Binding a helical patch on a DUF7793 protein

A methionine lies amid the binding site on this DUF7793 domain-containing protein from a Flavobacteriales bacterium. A proline and an arginine share its short helix, while a neighbouring helix presents aromatic, aliphatic and polar side chains. The binder is a helical miniprotein of 63 residues.

Target sequence: MTTLHLAIETSLAFITRTGPVMIETRFKPGVRITPAGMIENIRVRREMCRNVPHVMLTVIEGEHDIDPDLMRTDLFHMPEDRAVIKAVALVIDGNFLQQVASIYFSYFPQTFRTQVFGEEEAARRWLHEEALVIARII

Starting binder: MTPLEYFIMAVRRALEEGDDEDVRHFKNLFLHFLIVLQGFSPEDAQRVYDEYAKKYLSDVLNQ

Predicted structure:
């Protein structure tokens, strides 16, 4: 039996549902990270998961220009997103983007857990523990 | 680019656009980084902000 993970391409990323409670987002090299692009990613995630509680792995490698307008609003303020997103692990290898991501989630506290990682394997181990919590509830 | 340079340039853009709410918002992010994440006192964070404002905003503020 062969399992396919079909990616959906957005302006910023390739987004894949790799498990019943797992969304993986892989950013394209060098893209400018903008509010419009992030809203597009959020819309794709909502379509993939509907009302299913899930965790998110987000991989952002290399240098990216970040539109300061991204820091104006909490992109996850909608009740329906907060009801289903249980944890977000960000895999970021650049110091500037790690700091900006940390500032964002410190300034806009979320109901879900967020953590920044330098390595994908560590992020996946951390998300596995959160995925087990979801499975216990469902 | 550093987070302080990133945010002060966002303040500059907001000043050029005449968006007073954004000026306050990006200044708050600048101070948040220093106070909450870097452990500065509010007084020391304000001194750092004033130093950056003098360096990066003075031409816009003097118009």
């Amino acid at each position: 039996m062969t399992t396919l993970h079909l990616a959906i391409e957005t302006s910023l990323a390739f987004i894949t549902r790799t498990g019943p409670v797992m969304i993986e987002t892989r950013f394209k090299p060098g893209v400018r990270i903008t509010p419009a692009g992030m809203i597009e990613n959020i819309r794709v995630r909502r379509e993939m998961c509907r009302n299913v509680p899930h965790v998110m792995l987000t991989v952002i490698e290399g240098e990216h220009d970040i539109d300061p307008d991204l820091m104006r609003t909490d992109l996850f303020h909608m009740p329906e997103d907060r009801a289903v997103i249980k944890a977000v692990a960000l895999v970021i290898d650049g110091n500037f983007l790690q700091q900006v991501a940390s500032i964002y989630f410190s300034y806009f506290p979320q109901t879900f857990r967020t953590q920044v990682f330098g390595e994908e394997e560590a992020a996946r181990r951390w998300l596995h523990e959160e995925a087990l919590v979801i499975a216990r509830i469902i | 680019m550093t987070p302080l340079e990133y945010f002060i340039m966002a303040v500059r853009r907001a000043l050029e656009e005449g968006d007073d709410e954004d000026v306050r918002h990006f200044k708050n992010l600048f101070l948040h980084f220093l106070i909450v994440l870097q452990g500065f006192s509010p007084e020391d964070a304000q001194r750092v902000y004033d130093e950056y404002a003098k360096k990066y905003l003075s031409d816009v503020l003097n118009q």

All structures here are predictions, and every change in binding is computed from the modelled interfaces, not measured.

At the outset, the binder's first helix lays Tyr6 against the target's Ile66, Pro68, Met71, Phe96 and Val100. Its second helix runs from the target's Arg72 to Ile103, Ser106 and Tyr107. Residues numbered above 63 always belong to the target. Each trial is made on, and compared with, the working design, meaning the best so far.

The first trial is F26I+L29W+L37Y, and predicted affinity falls sharply. The original side chains line the second helix: Phe26 against Pro68 and Arg72, Leu29 against Met71 and Tyr107, Leu37 against Ile103 and Ser106. The variant cannot be placed reliably, so a poor fit of the reshaped face is only a guess.

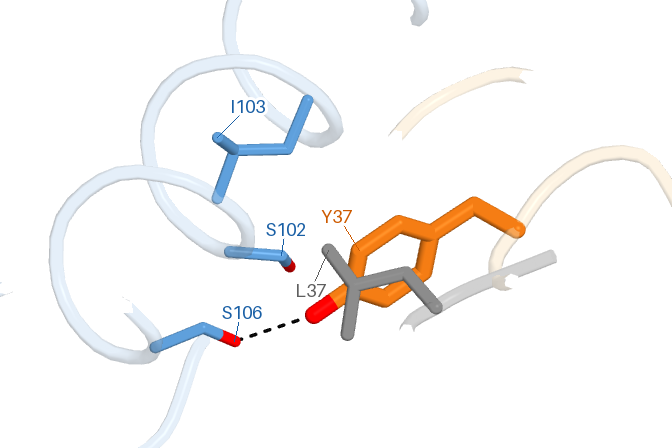
L37Y beside Ser102, Ile103 and Ser106, with the old side chain gray, the new one orange and target residues blue. These views use one predicted model apiece and draw its polar contacts as dashes; the text counts only contacts that most of the models share.

With P3M+A10K+D19N, predicted binding is much weaker. Binder Pro3 had rested on Gln99 and Ile103, and Ala10 on Pro68, while Asp19 only grazed Arg72. No dependable complex emerges. Long side chains may be hard to accommodate where compact ones sat against the target.

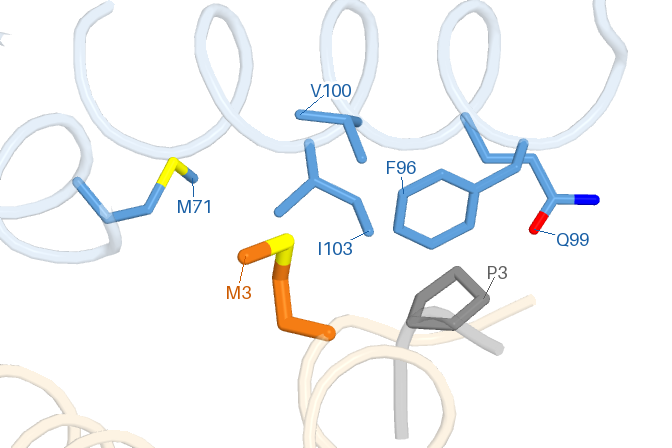
P3M among target residues Met71, Phe96, Gln99, Val100 and Ile103.

P3I+N28Y makes the modelled interaction far weaker. Both changes add bulk, one beside Gln99 and Ile103, the other where binder Asn28 brushed Tyr107. The binding geometry is uncertain, and neither change can be singled out.

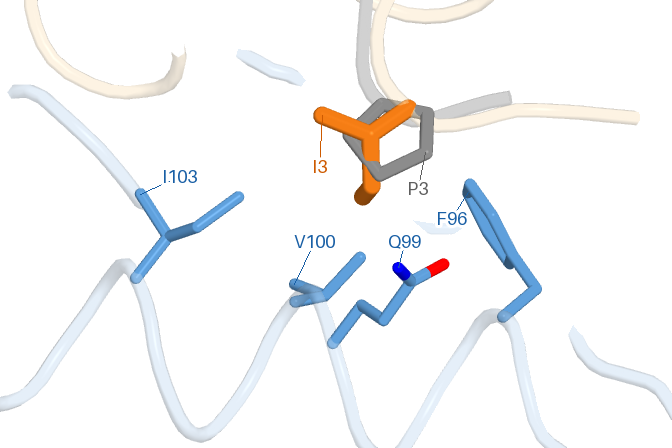
P3I near the target's Phe96, Gln99, Val100 and Ile103.

N28G+L37N brings a large fall in predicted affinity. Binder Asn37 hydrogen-bonds to Ser106, but the leucine's packing on Ile103 is gone, and binder His32 no longer packs against Ser106. The polar bond seems a poor exchange for nonpolar contact, though glycine may also destabilize the helix.

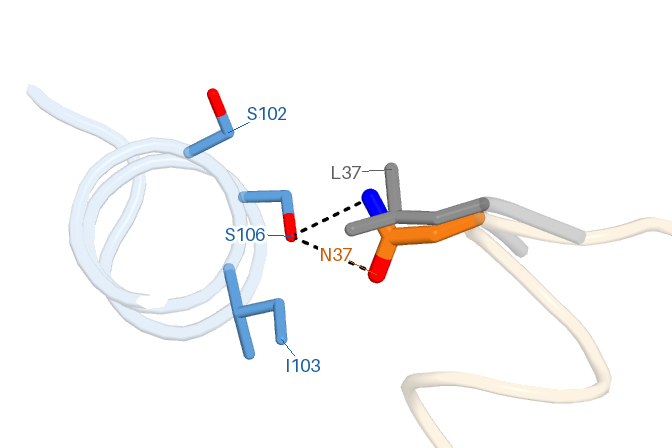
L37N with the target's Ser102, Ile103 and Ser106.

Predicted binding is far weaker with L29I+L37S, and the complex is too uncertain to read. Isoleucine branches closer to the backbone than leucine and may fit differently against Met71 and Tyr107, while serine offers little to cover Ile103.

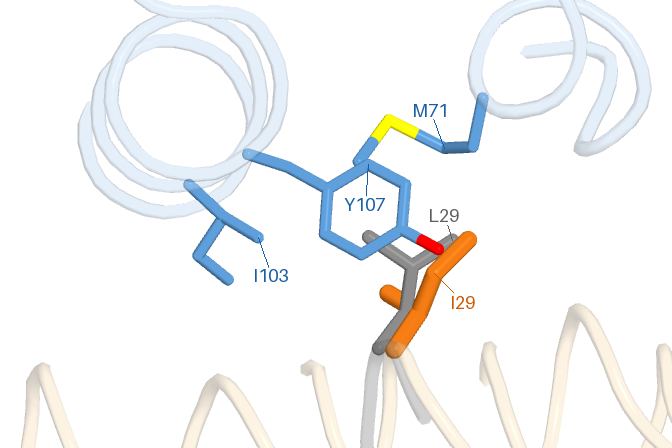
L29I beside the target's Met71, Ile103 and Tyr107.

Under F26M+L29F, the modelled interaction gets weaker. Binder Met26 keeps Pro68 and trades Arg72 for Met71. Phe29 adds Ile103 and Phe108 to the leucine's partners, and Asp19 forms a salt bridge with Arg72. These broader contacts do not explain the decline, although the original shapes may simply fit better.

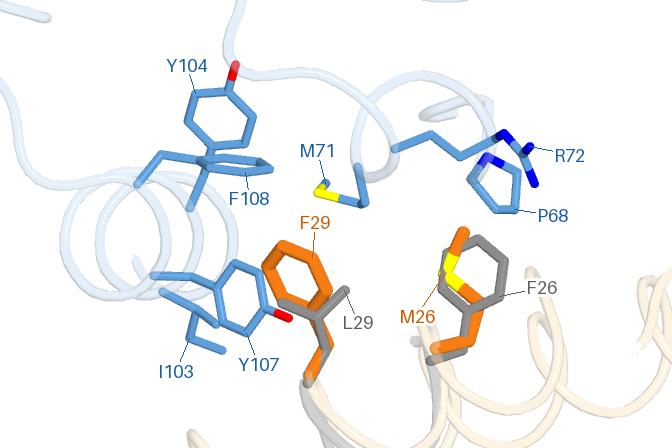
L29F and F26M with target residues including Pro68, Met71, Arg72, Ile103, Tyr107 and Phe108.

D19E+F26H lowers predicted affinity steeply. It lengthens an acidic loop residue near Arg72 and puts a smaller, polar ring where binder Phe26 covered Pro68. Histidine is plausibly a poorer partner for proline's hydrocarbon ring, but there is no trustworthy structure to confirm this.

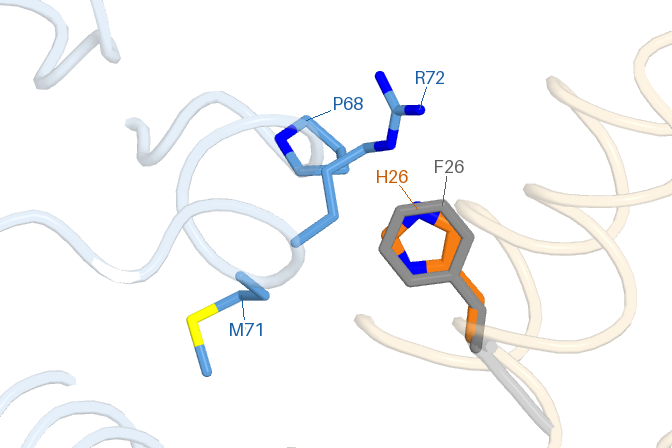
F26H near the target's Pro68, Met71 and Arg72.

With Y6W+F7L, predicted affinity rises. Binder Trp6 keeps the tyrosine's nonpolar partners and its hydrogen bond to the Ile66 backbone, giving up the bond to Asp67. Leu7 scarcely reaches Ile103, whereas phenylalanine packed on both Ile103 and Met71. Nearby, binder Pro3 shifts from Ile103 to Phe96, which Met1 releases, while Leu37 gains Ser102 and Phe26 loses Arg72. The broad indole may fill its hydrophobic site better, with the smaller neighbour making room, but the effects are not separated. Both changes enter the working design.

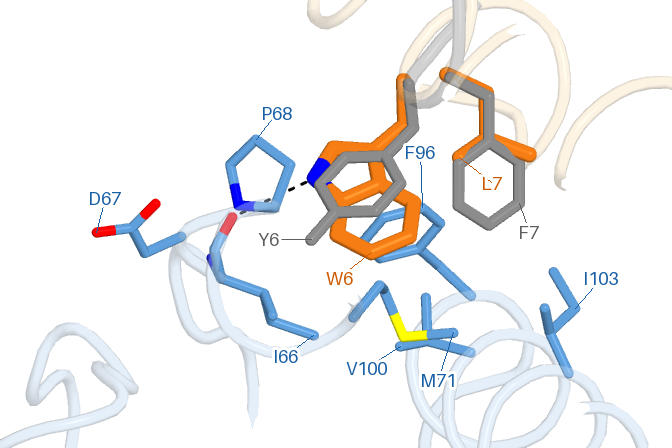
Y6W and F7L among the target's Ile66, Asp67, Pro68, Met71, Phe96, Val100 and Ile103.

Next comes P3V+E17R+Q46E, and predicted binding is stronger. Binder Val3 touches Phe96 and Gln99 as proline did, Phe33 gains Gln99, and position 46 stays clear of the target. The charges look less favorable: Arg17 approaches the like-charged Arg72, and binder Arg13 loses its salt bridges to Asp67 and Asp69. Valine may sit more snugly, but the contacts do not clearly account for the gain. All three changes are carried forward.

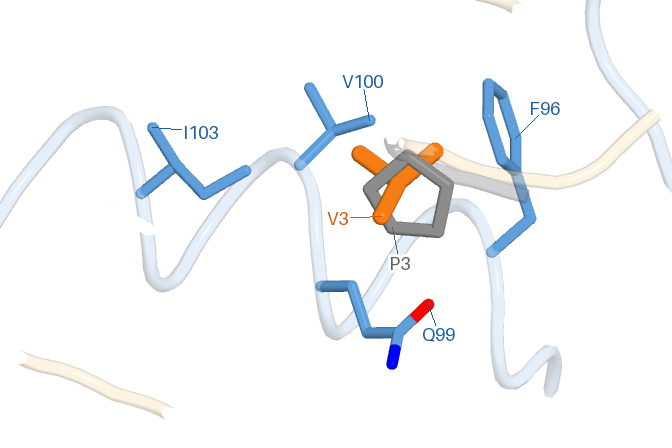
P3V beside the target's Phe96, Gln99, Val100 and Ile103.

F40Y+V48T leaves predicted affinity about level. Neither binder position, one in a loop and one in the third helix, makes lasting contact before or after, so the added hydroxyls presumably have nothing to offer the target. The working design stays as it is.

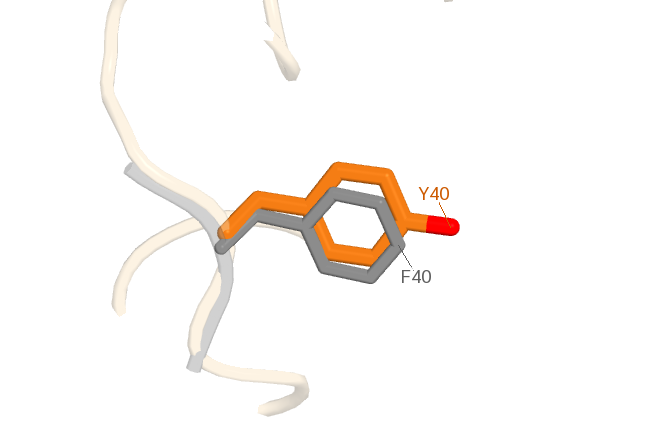
F40Y, with no target residue near enough to draw.

The modelled interaction gets weaker with M1L+D22Q+H25M. Binder Leu1 gains packing on Phe96, but Gln22 only leans on Arg72, where aspartate formed a salt bridge. Met25 retains Met71 and Arg72 while losing Tyr107 and the histidine's hydrogen bond to the Met71 backbone. The polar losses probably outweigh the extra packing.

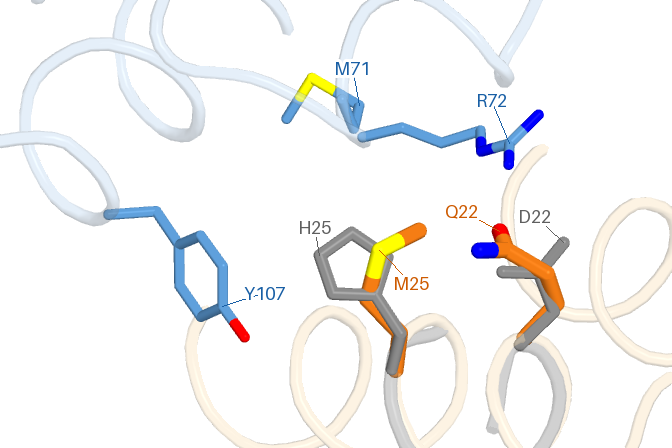
H25M and D22Q with the target's Met71, Arg72 and Tyr107.

For F26N+L29M+L37A, predicted affinity falls a long way. Binder Asn26 lets go of Pro68, Ala37 no longer reaches Ser102 or Ile103, and Phe33 loses Gln99. Met29 adds Ile103 and Asp19 pairs with Arg72, but these apparently cannot replace hydrophobic cover lost at both ends of the contact face.

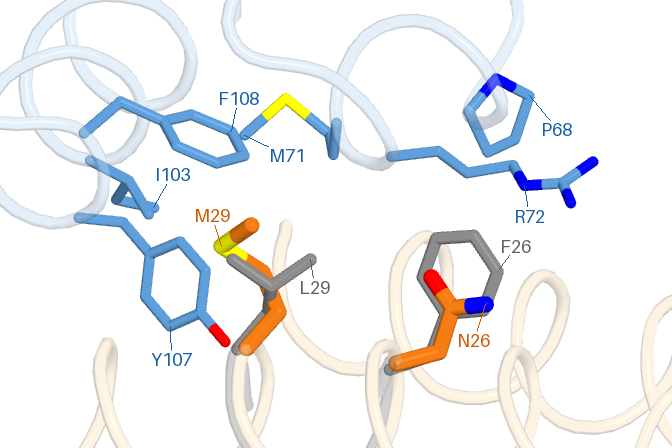
L29M and F26N with target residues including Pro68, Met71, Ile103 and Tyr107.

M9L+D19S makes no real difference to predicted binding and is not kept. Binder position 9 remains out of contact, and Ser19 drops a marginal touch on Arg72. Small gains elsewhere, including a salt bridge from binder Arg17 to Asp69, bring no net benefit. Asp19 appears dispensable.

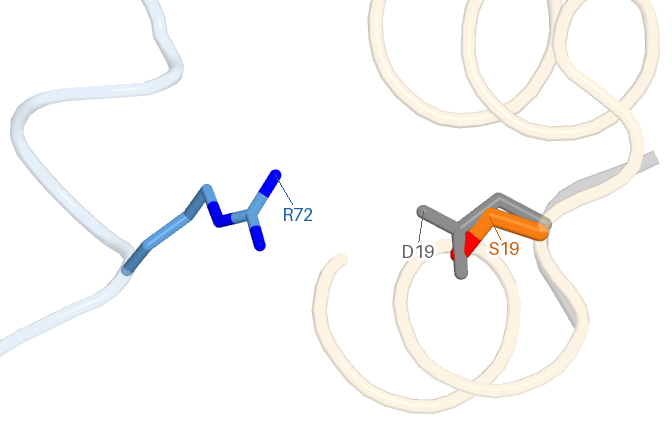
D19S near the target's Arg72.

With V3A+D22E+H25I, predicted binding is weaker. Binder Ala3 loses Phe96, and Ile25 gives up Tyr107 and Met71, backbone bond included. Glu22 preserves the salt bridge to Arg72 but comes near the like-charged Asp69. Binder Arg13 regains Asp67 while approaching the target's Arg32. Lost packing and the missing histidine bond are likely contributors.

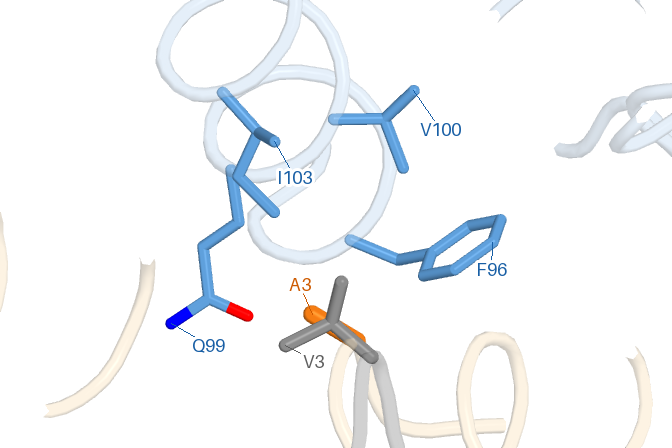
V3A beside the target's Phe96, Gln99, Val100 and Ile103.

Predicted affinity falls with V3P+W6F+D22Y. Binder Pro3 misses Phe96, and Phe6 loses Val100 and has no side-chain donor for the Ile66 backbone. Tyr22 hydrogen-bonds to Asp69 and packs on Arg72, but cannot form the salt bridge. Any of these losses could matter.

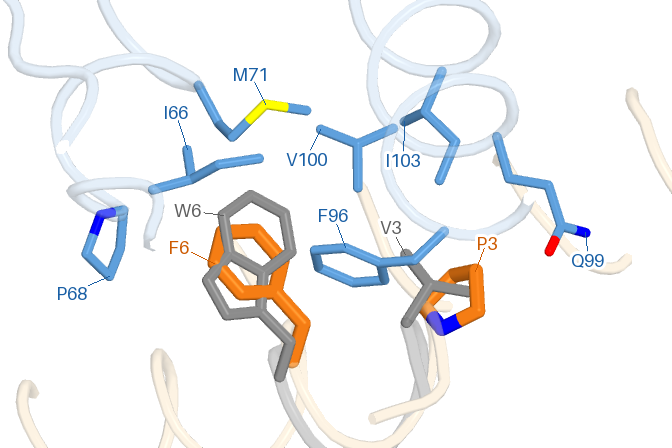
W6F and V3P among target residues including Ile66, Pro68, Met71, Phe96, Gln99 and Val100.

H32Y+F33Y+L37N weakens the modelled interaction. Binder Tyr32 keeps the histidine's contacts and adds a bond to the Ser106 backbone, while Tyr33 hydrogen-bonds to Gln99 and stays on Ile103. Asn37, however, loses Ser102 and hardly meets Ile103. As in the earlier L37N trial, new hydrogen bonds seem not to repay the missing leucine, though the tyrosines' own effects are unknown.

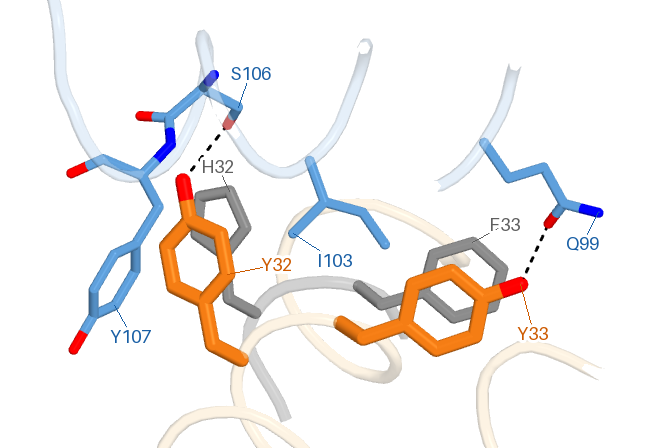
H32Y and F33Y with the target's Gln99, Ile103, Ser106 and Tyr107.

After M9L+V23A, predicted affinity is essentially unchanged. Neither binder position engages the target in either form, and added packing of Asp22 on Arg72 has no evident effect. The changes are not adopted.

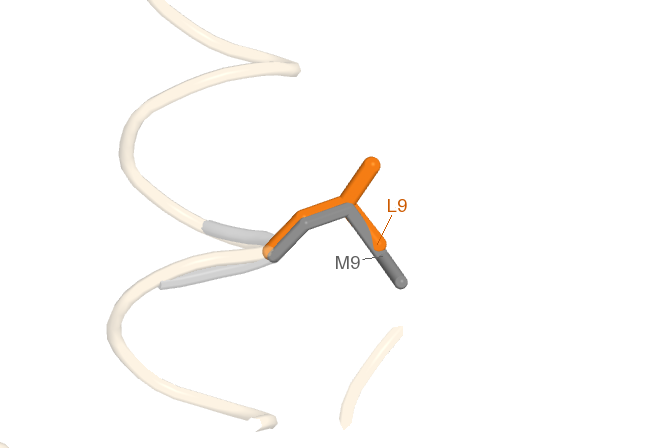
M9L, with no target residue close enough to show.

L7I+D19E+F26Y makes predicted binding much weaker. Binder Ile7 and Glu19 lose their predecessors' faint contacts, and Phe33 loses Gln99. Tyr26 stays on Pro68 and adds hydrogen bonds to its backbone and to Asp69. The contacts do not explain so large a fall, though burying a hydroxyl can cost more than its bonds return.

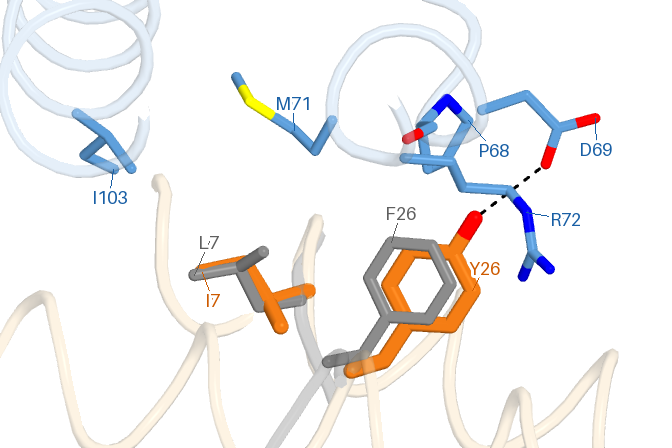
F26Y and L7I with the target's Pro68, Asp69, Met71, Arg72 and Ile103.

The best design overall carries P3V+Y6W+F7L+E17R+Q46E. Its modelled interface is confident, and its predicted binding is far stronger than that of the starting binder.

Final binder: MTVLEWLIMAVRRALERGDDEDVRHFKNLFLHFLIVLQGFSPEDAERVYDEYAKKYLSDVLNQ

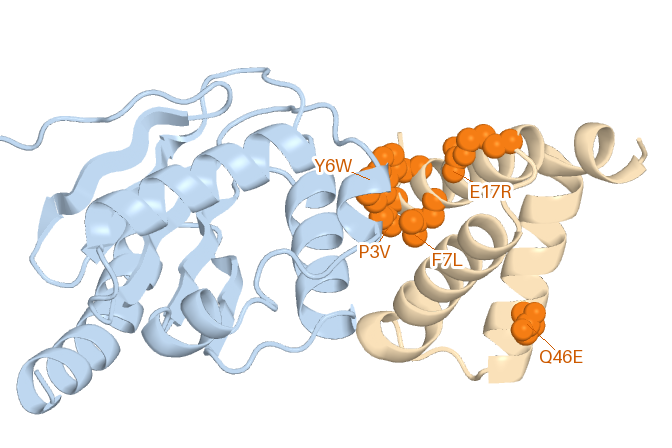
The whole final complex, with the target pale blue, the binder pale orange and side chains that differ from the start as orange spheres.

The predictions favor a binder that covers the nonpolar surface around the target's Pro68, Met71, Phe96 and Ile103 with well-fitted side chains. Because changes came in groups, each preference is an inference. On the first helix, position 6 suits a large aromatic residue able to donate a hydrogen bond to the Ile66 backbone, with tryptophan beside Leu7 faring best. Position 3 suits valine against Phe96 and Gln99, since variants with either smaller or longer side chains do worse. The small Ala10 remains against Pro68.

On the second helix, the predictions favor Phe26 over Pro68, Leu29 against Met71 and Tyr107, and Leu37 on Ile103, with Phe33 alongside. Every variant that replaces Phe26, Leu29 or Leu37 has weaker predicted binding, even when the substitute is similar. Polar groups serve at particular points: Asp22 pairing with Arg72, His25 bonding to the Met71 backbone, and His32 bonding to Ser106. Binder positions 9, 23, 40 and 48, away from the target, tolerate conservative changes without benefit. The things to avoid are shrinking the hydrophobic anchors, making them polar for the sake of a hydrogen bond, and assuming that more contacts mean a better fit.